Shaping a nanobody against a cyanobacterial Nif11 domain

The target, from a Nif11 domain-containing protein of Cyanophyceae, has the sequence: MSSQVAQFHQQVLQDRTLVEQLRTAGNFQGFVHLTVKLGKEHGYNFTQREVETYVRRNMLTLIRQFS

The starting binder is a 120-residue nanobody: EVQLVESGGGLVQAGGSLRLSCAASGFSISNAIVYWYRQAPGKEREWVAAINKLLFSAYADSVKGRFTISRDNSKNTVYLQMNSLKPEDTAVYYCNVEVLFRDGGSVNYWGQGTQVTVSS

Computed backbone of the complex, before any changes:
Amino acid sequence: MSSQVAQFHQQVLQDRTLVEQLRTAGNFQGFVHLTVKLGKEHGYNFTQREVETYVRRNMLTLIRQFS
Amino acid sequence: EVQLVESGGGLVQAGGSLRLSCAASGFSISNAIVYWYRQAPGKEREWVAAINKLLFSAYADSVKGRFTISRDNSKNTVYLQMNSLKPEDTAVYYCNVEVLFRDGGSVNYWGQGTQVTVSS
């Protein structure tokens, strides 16, 4: 079962503008805050804690995606 | 001239700690992905840890909870803190820096390695 964070992640990968926005985050905390903000703007309802959990579980994949 | 220099290796008793450094010169690591690999005698080089510019970090299962990768961009250096060392951690440790280019290509730079020996 996909979480809302996982659904947003898939949407981000199909949208170069979102990828580039997230690459500007500066650090982990900035990435989490920006993800929550962008998710809300795109109709999602997930929290900072949910993003942190998702990132930790998918860290190796995300390392290259947001370099 | 691009250069990566590993340091901090040595001989340590099991249960001990070492901190490895990988210092870069001739380019900035600020936007690079940095990996640590190790190679034990007679074995293939294996991935140990990675860190990116957002401080996302990941570890091989064999070292999770014992090793910590970190970076200090002001010193253009990446570190590997190795705690609770075991004889099976004995290897030459290499840093590898991947610099991503805007056109989708990348280049990898390798250091010469630093020997870590863990005695029982």

The site is mostly helical. Target Phe28, Phe31, Val55, Met59, Leu62 and Ile63 form a hydrophobic patch that receives the nanobody's Phe56. Beside this CDR2 residue, Leu54 lies along the target's Ala25–Asn27 loop, and Asn52 hydrogen-bonds to the backbone of target Ile63. Nearby, target Arg64 forms a salt bridge with the nanobody's Glu98 and a hydrogen bond with its Tyr35.

All structures and outcomes here come from prediction, not measurement, and real binding may differ. Residues are numbered sequentially along each chain, not by an antibody scheme. Each round changes the nanobody and compares it with the template, the best design so far.

In round 1, I33L+L54W+F56I is predicted to be severely damaging. No reliable complex emerges, so only the old contacts offer clues. Tryptophan may be too bulky for Leu54's place along the target loop, while isoleucine probably cannot cover the patch as Phe56's ring does. The starting design remains the template.

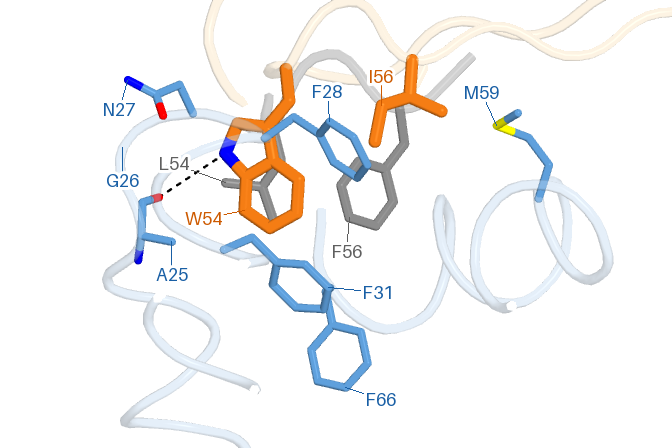
L54W and F56I near target Ala25–Phe28, Phe31 and Met59, with old side chains in gray, new ones in orange and target residues in blue. Only one of the repeated predictions is pictured each time, with dashes for its possible hydrogen bonds; the description keeps to bonds found in a majority of the models.

Round 2 gives I33L+S57M+R102E, which is expected to be a stronger binder. Leu33 keeps isoleucine's packing on target Ile63 and Arg64 but gives up Ser67. Met57, like the serine, only grazes the target. Glu102 comes within reach of target Arg16, where Arg102 had no steady partner. Charge attraction may help, but no one change can claim the gain. All three enter the template.

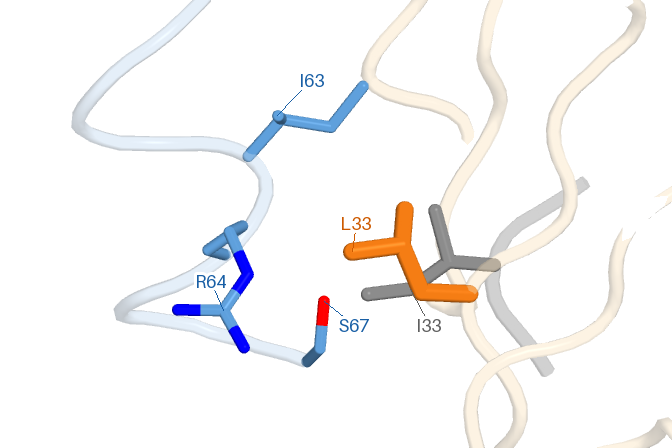
I33L beside target Ile63, Arg64 and Ser67.

A50K+E98R+L100S, in round 3, is predicted to be highly damaging and leaves no credible pose. Replacing Glu98 with arginine sets a positive charge against its former partner, target Arg64, a plausible source of repulsion. Lys50 also brings a long, charged side chain near target Ile63, and serine offers less surface than Leu100, which rested on target Ser67.

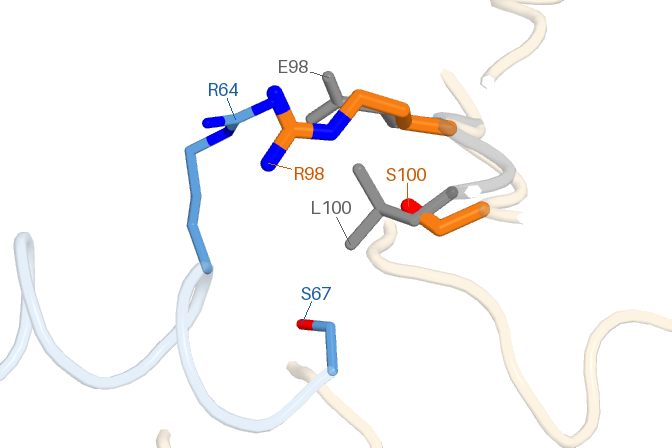
L100S and E98R laid onto the template's pose, with target Arg64 and Ser67.

Round 4, Y35L+A58V+S106Y, yields what is expected to be a weaker binder. Val58 sits more firmly than alanine on target Met59 and Leu60. Leu35 brushes target Arg64, as Tyr35 does in the current template, and Tyr106 loses serine's faint contact with that arginine. These small shifts do not explain the decline.

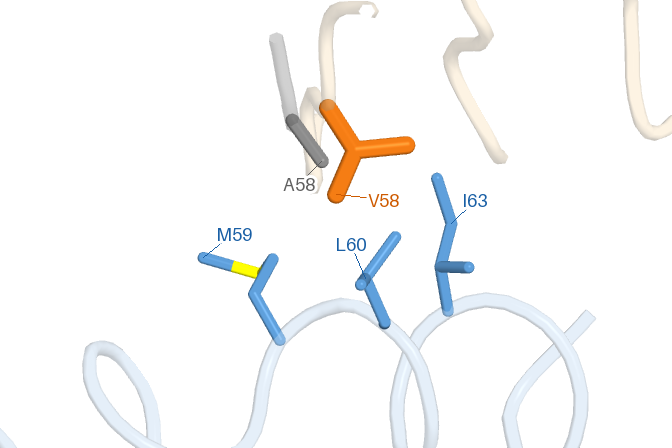
A58V beside target Met59, Leu60 and Ile63.

In round 5, N31S+K53S+E102W is predicted to be tolerated, with no clear gain, so the template stays. Ser53 gives up lysine's packing on target Arg23 and Ser67 for glancing contacts, and Ser31 just reaches Ser67. Meanwhile Trp102 lies against target Arg16, a common pairing of ring and arginine, and the nanobody's Leu100 settles on Arg64. Losses and gains may cancel.

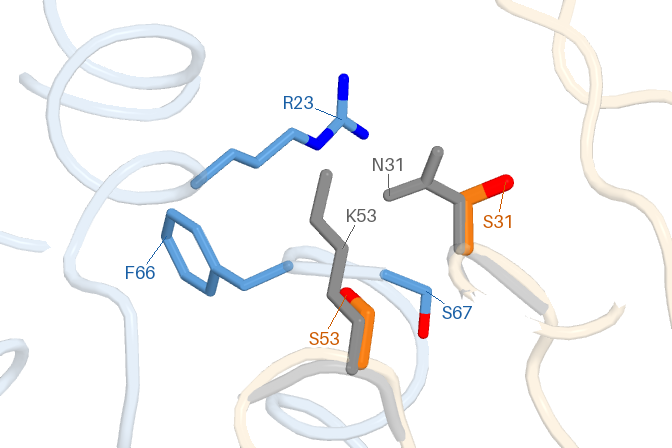
K53S and N31S near target Arg23, Phe66 and Ser67.

Round 6 tries L33F+K53L+L54V, which is predicted to be severely damaging. The model finds no dependable placement. Phenylalanine may crowd the space that Leu33 fills against target Ile63 and Arg64, and the shorter, branched valine may fit the target loop poorly. Lys53 is lost too, although round 5 suggests it is not essential.

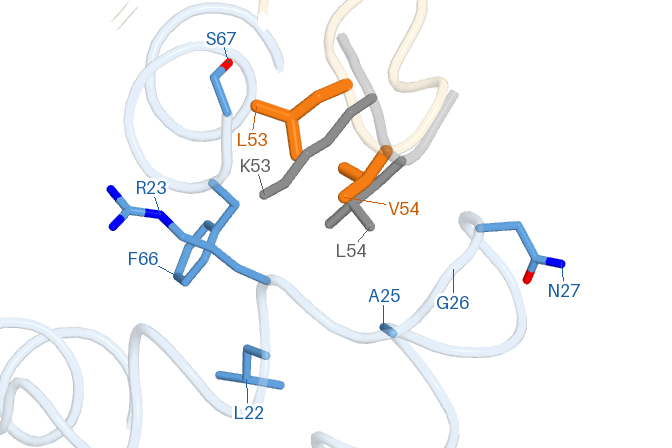
L54V and K53L laid onto the template's pose, with target Arg23, Ala25–Asn27, Phe66 and Ser67.

With L33V+L54M+F56L in round 7, the nanobody is expected to be a weaker binder. Val33 holds target Ile63 but no longer packs on Arg64. Met54 finds target Phe31 and Phe66 but lacks leucine's backbone hydrogen bond to Phe28. Leu56 keeps target Phe28, Met59 and Ile63 while losing Phe31, Val55 and Leu62, which suggests that it underfills the patch.

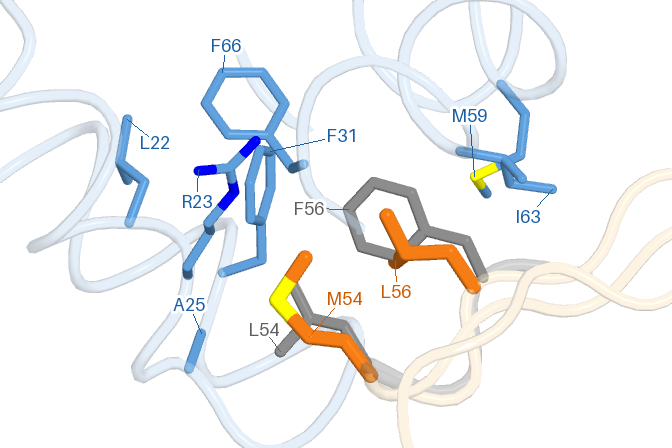
L54M and F56L among target Arg23, Ala25, Phe31, Met59, Ile63 and Phe66.

N52L+A58V+E98Q, in round 8, is predicted to be very damaging, and the complex cannot be modelled with confidence. Leucine has no amide to replace Asn52's hydrogen bond to the backbone of target Ile63, and glutamine lacks the charge that pairs Glu98 with target Arg64. Val58 was compatible with a pose in round 4, making these polar losses the likelier causes.

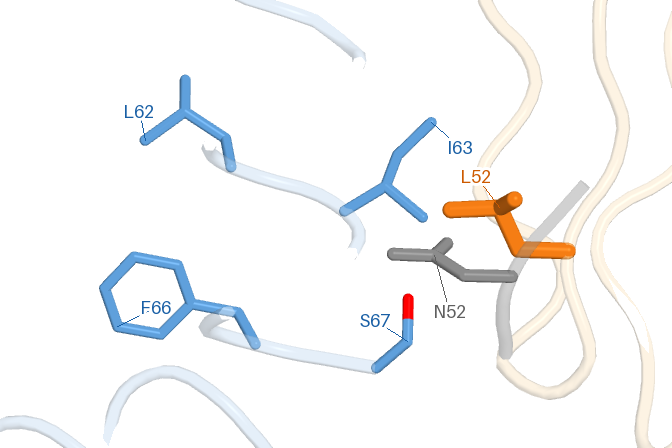
N52L near target Leu62, Ile63, Phe66 and Ser67.

Round 9, N52T+L55N+E98Q, is also predicted to be strongly damaging, again without a trustworthy pose. Threonine can donate a hydrogen bond but may be too short to reach the target backbone as Asn52 does. Leu55 had only skimmed target Asn27. Because rounds 8 and 9 both alter Asn52 and Glu98, their separate importance is unresolved.

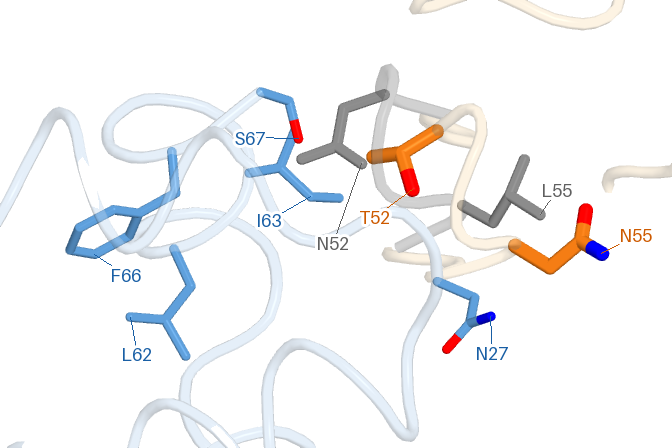
N52T and L55N near target Asn27, Ile63, Phe66 and Ser67.

In round 10, N31Q+L54T+F56L is expected to make a weaker binder. Position 31 stays clear of the target. Thr54 makes only fleeting contacts and loses the backbone bond to target Phe28. Leu56 reaches target Asn27, Phe28, Phe31 and Ile63 but misses Val55, Met59 and Leu62. Extra packing by the nanobody's Leu33, Ala58 and Glu98 apparently fails to compensate.

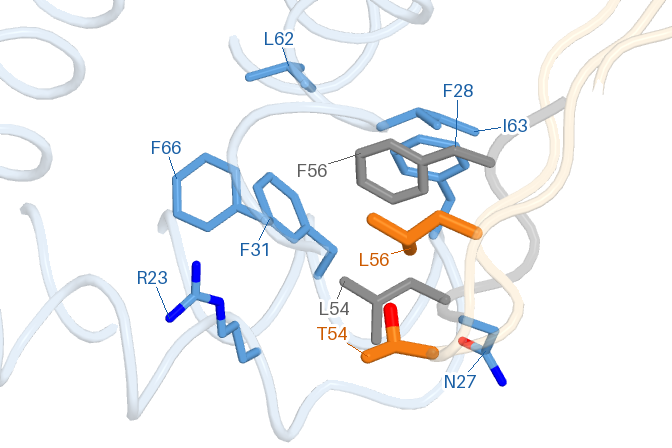
F56L and L54T among target Arg23, Asn27, Phe28, Phe31, Leu62 and Ile63.

Round 11 introduces Y35N+I51V+S106V, which is predicted to be tolerated but brings no real improvement, leaving the template as it is. Asn35 and Val106 drop marginal contacts with target Arg64, and Val51 grazes target Ile63 just as isoleucine did. Tyr35 therefore appears dispensable, despite its hydrogen bond in the starting design.

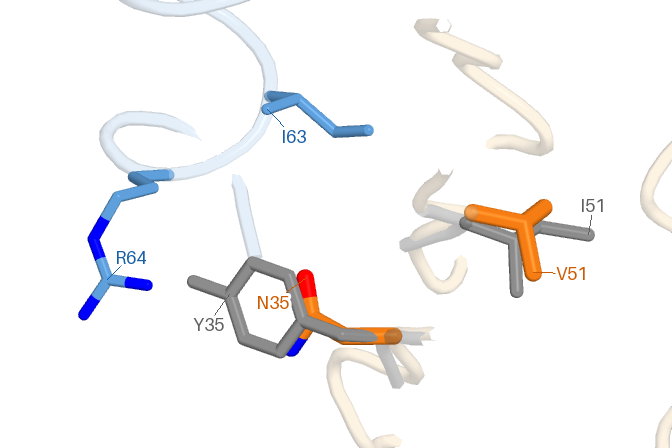
I51V and Y35N near target Ile63 and Arg64.

L33P+N52Y+L54V, in round 12, is predicted to be highly damaging. No convincing pose remains to inspect. Proline may distort CDR1 where Leu33 meets target Ile63 and Arg64, tyrosine is probably too large to reproduce Asn52's hydrogen bond, and valine again shortens the side chain facing the target loop.

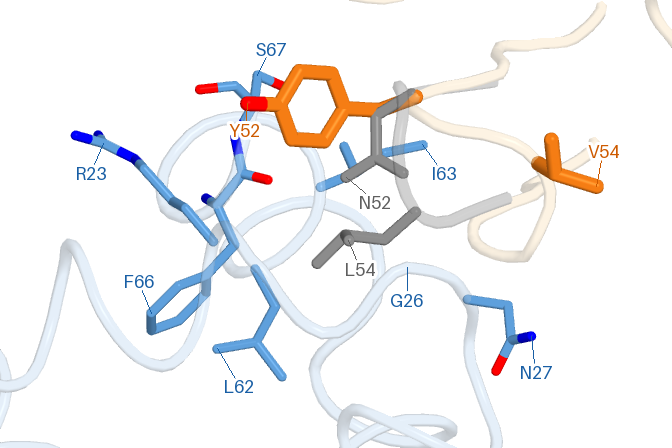
L54V and N52Y laid onto the template's pose, with target Arg23, Gly26, Asn27, Ile63, Phe66 and Ser67.

In round 13, S30R+Y35H+D103S is predicted to be highly advantageous. Yet none of the new residues touches the target steadily, and His35 loses tyrosine's slight contact with target Arg64. Elsewhere, the nanobody's Asn52 gains a second hydrogen bond, to the backbone of target Phe66. Its Glu102 now pairs with target Arg16, though it also approaches the like-charged Glu20. The benefit may come indirectly from how the loops sit, and cannot be assigned to one change. All three join the template.

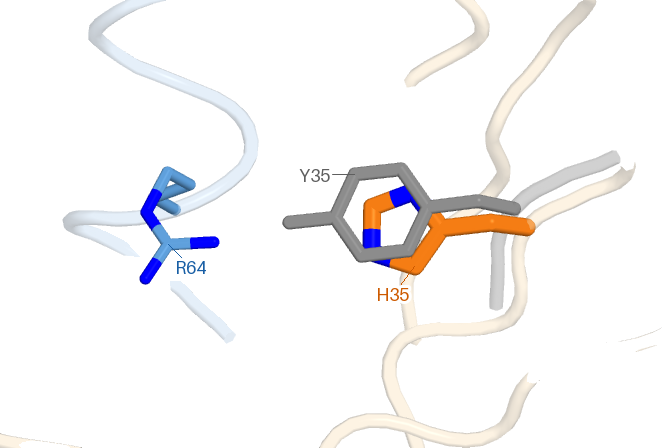
Y35H and target Arg64.

Round 14, L33I+F101Y+E102R, is expected to produce a weaker binder. Ile33 regains target Ser67, and position 101 still has no steady partner. Arg102 trades the salt bridge with target Arg16 for one with Glu20, but lies against the positive Arg23. The nanobody's Asn52 also loses its bond to target Phe66. Either the repulsion or the missing bond could contribute.

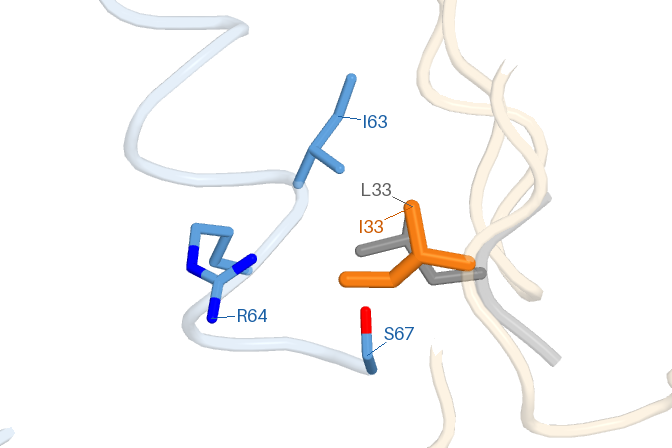
L33I beside target Ile63, Arg64 and Ser67.

For round 15, L33F+A50L+F56L is predicted to be severely damaging, with no reliable complex. Leu56 still allowed a pose in rounds 7 and 10, so suspicion falls on the added bulk at positions 33 and 50. Both face target Ile63, and crowding there may compound the loss of Phe56's ring.

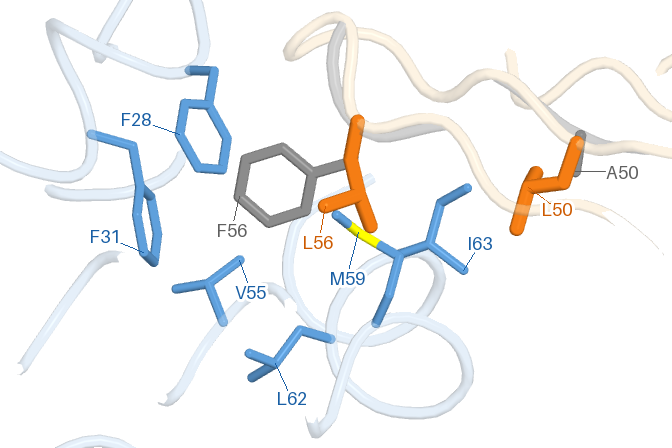
F56L and A50L laid onto the template's pose, with target Phe28, Phe31, Val55, Met59, Leu62 and Ile63.

In round 16, A50S+I51T+L54M is expected to be a much weaker binder, although it retains a pose. Ser50 and Thr51 graze target Ile63 like their predecessors. Met54 keeps the backbone bond to target Phe28 this time, exchanging Ala25 for Asn27 and Phe66. The nanobody's Asn52 loses its bond to target Phe66, as in round 14, but the contacts only partly account for so large a decline.

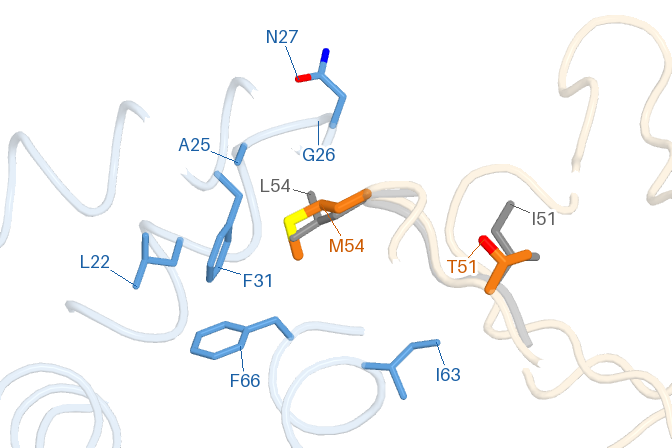
L54M and I51T near target Ala25–Asn27, Phe31, Ile63 and Phe66.

The best design is the template from round 13, which carries S30R+I33L+Y35H+S57M+R102E+D103S. It has a confidently modelled interface and is expected to be a much stronger binder than the starting nanobody. Its sequence is: EVQLVESGGGLVQAGGSLRLSCAASGFSIRNALVHWYRQAPGKEREWVAAINKLLFMAYADSVKGRFTISRDNSKNTVYLQMNSLKPEDTAVYYCNVEVLFESGGSVNYWGQGTQVTVSS

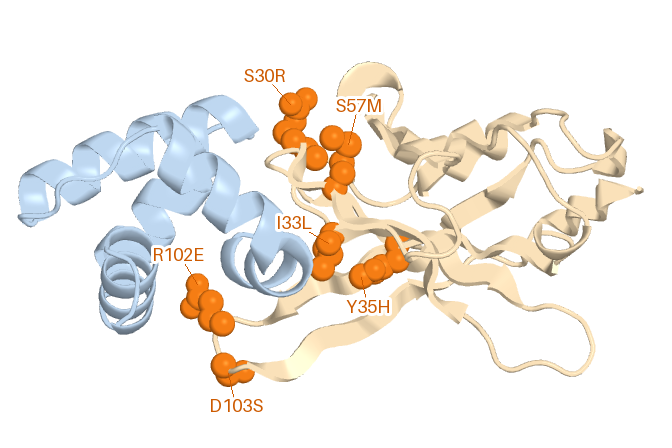
The whole final complex, with the target in pale blue, the nanobody in pale orange and side chains that differ from the start as orange spheres.

Since the changes always come in groups, what this target wants must be inferred from patterns. The predictions favor an interface centered on CDR2: an aromatic Phe56 across the hydrophobic patch, Leu54 along the target loop with its backbone bonded to Phe28, and a small amide, Asn52, bonded to the target backbone at Ile63 and Phe66. They also favor an acidic Glu98 opposite target Arg64. Every variant that replaces one of these four fares worse.

Around this core, the favored design has a medium-sized aliphatic Leu33 on target Ile63 and Arg64, with Trp47 on target Leu60, Lys53 on Arg23 and Ser67, and Leu100 on Arg64. Position 102 accepts glutamate or tryptophan beside target Arg16, and positions 31, 35 and 53 appear to allow some variety. The predictions argue against shrinking Phe56, adding bulk at 33 or 50, removing the negative charge at 98, and giving up Asn52's hydrogen bonds to the target backbone.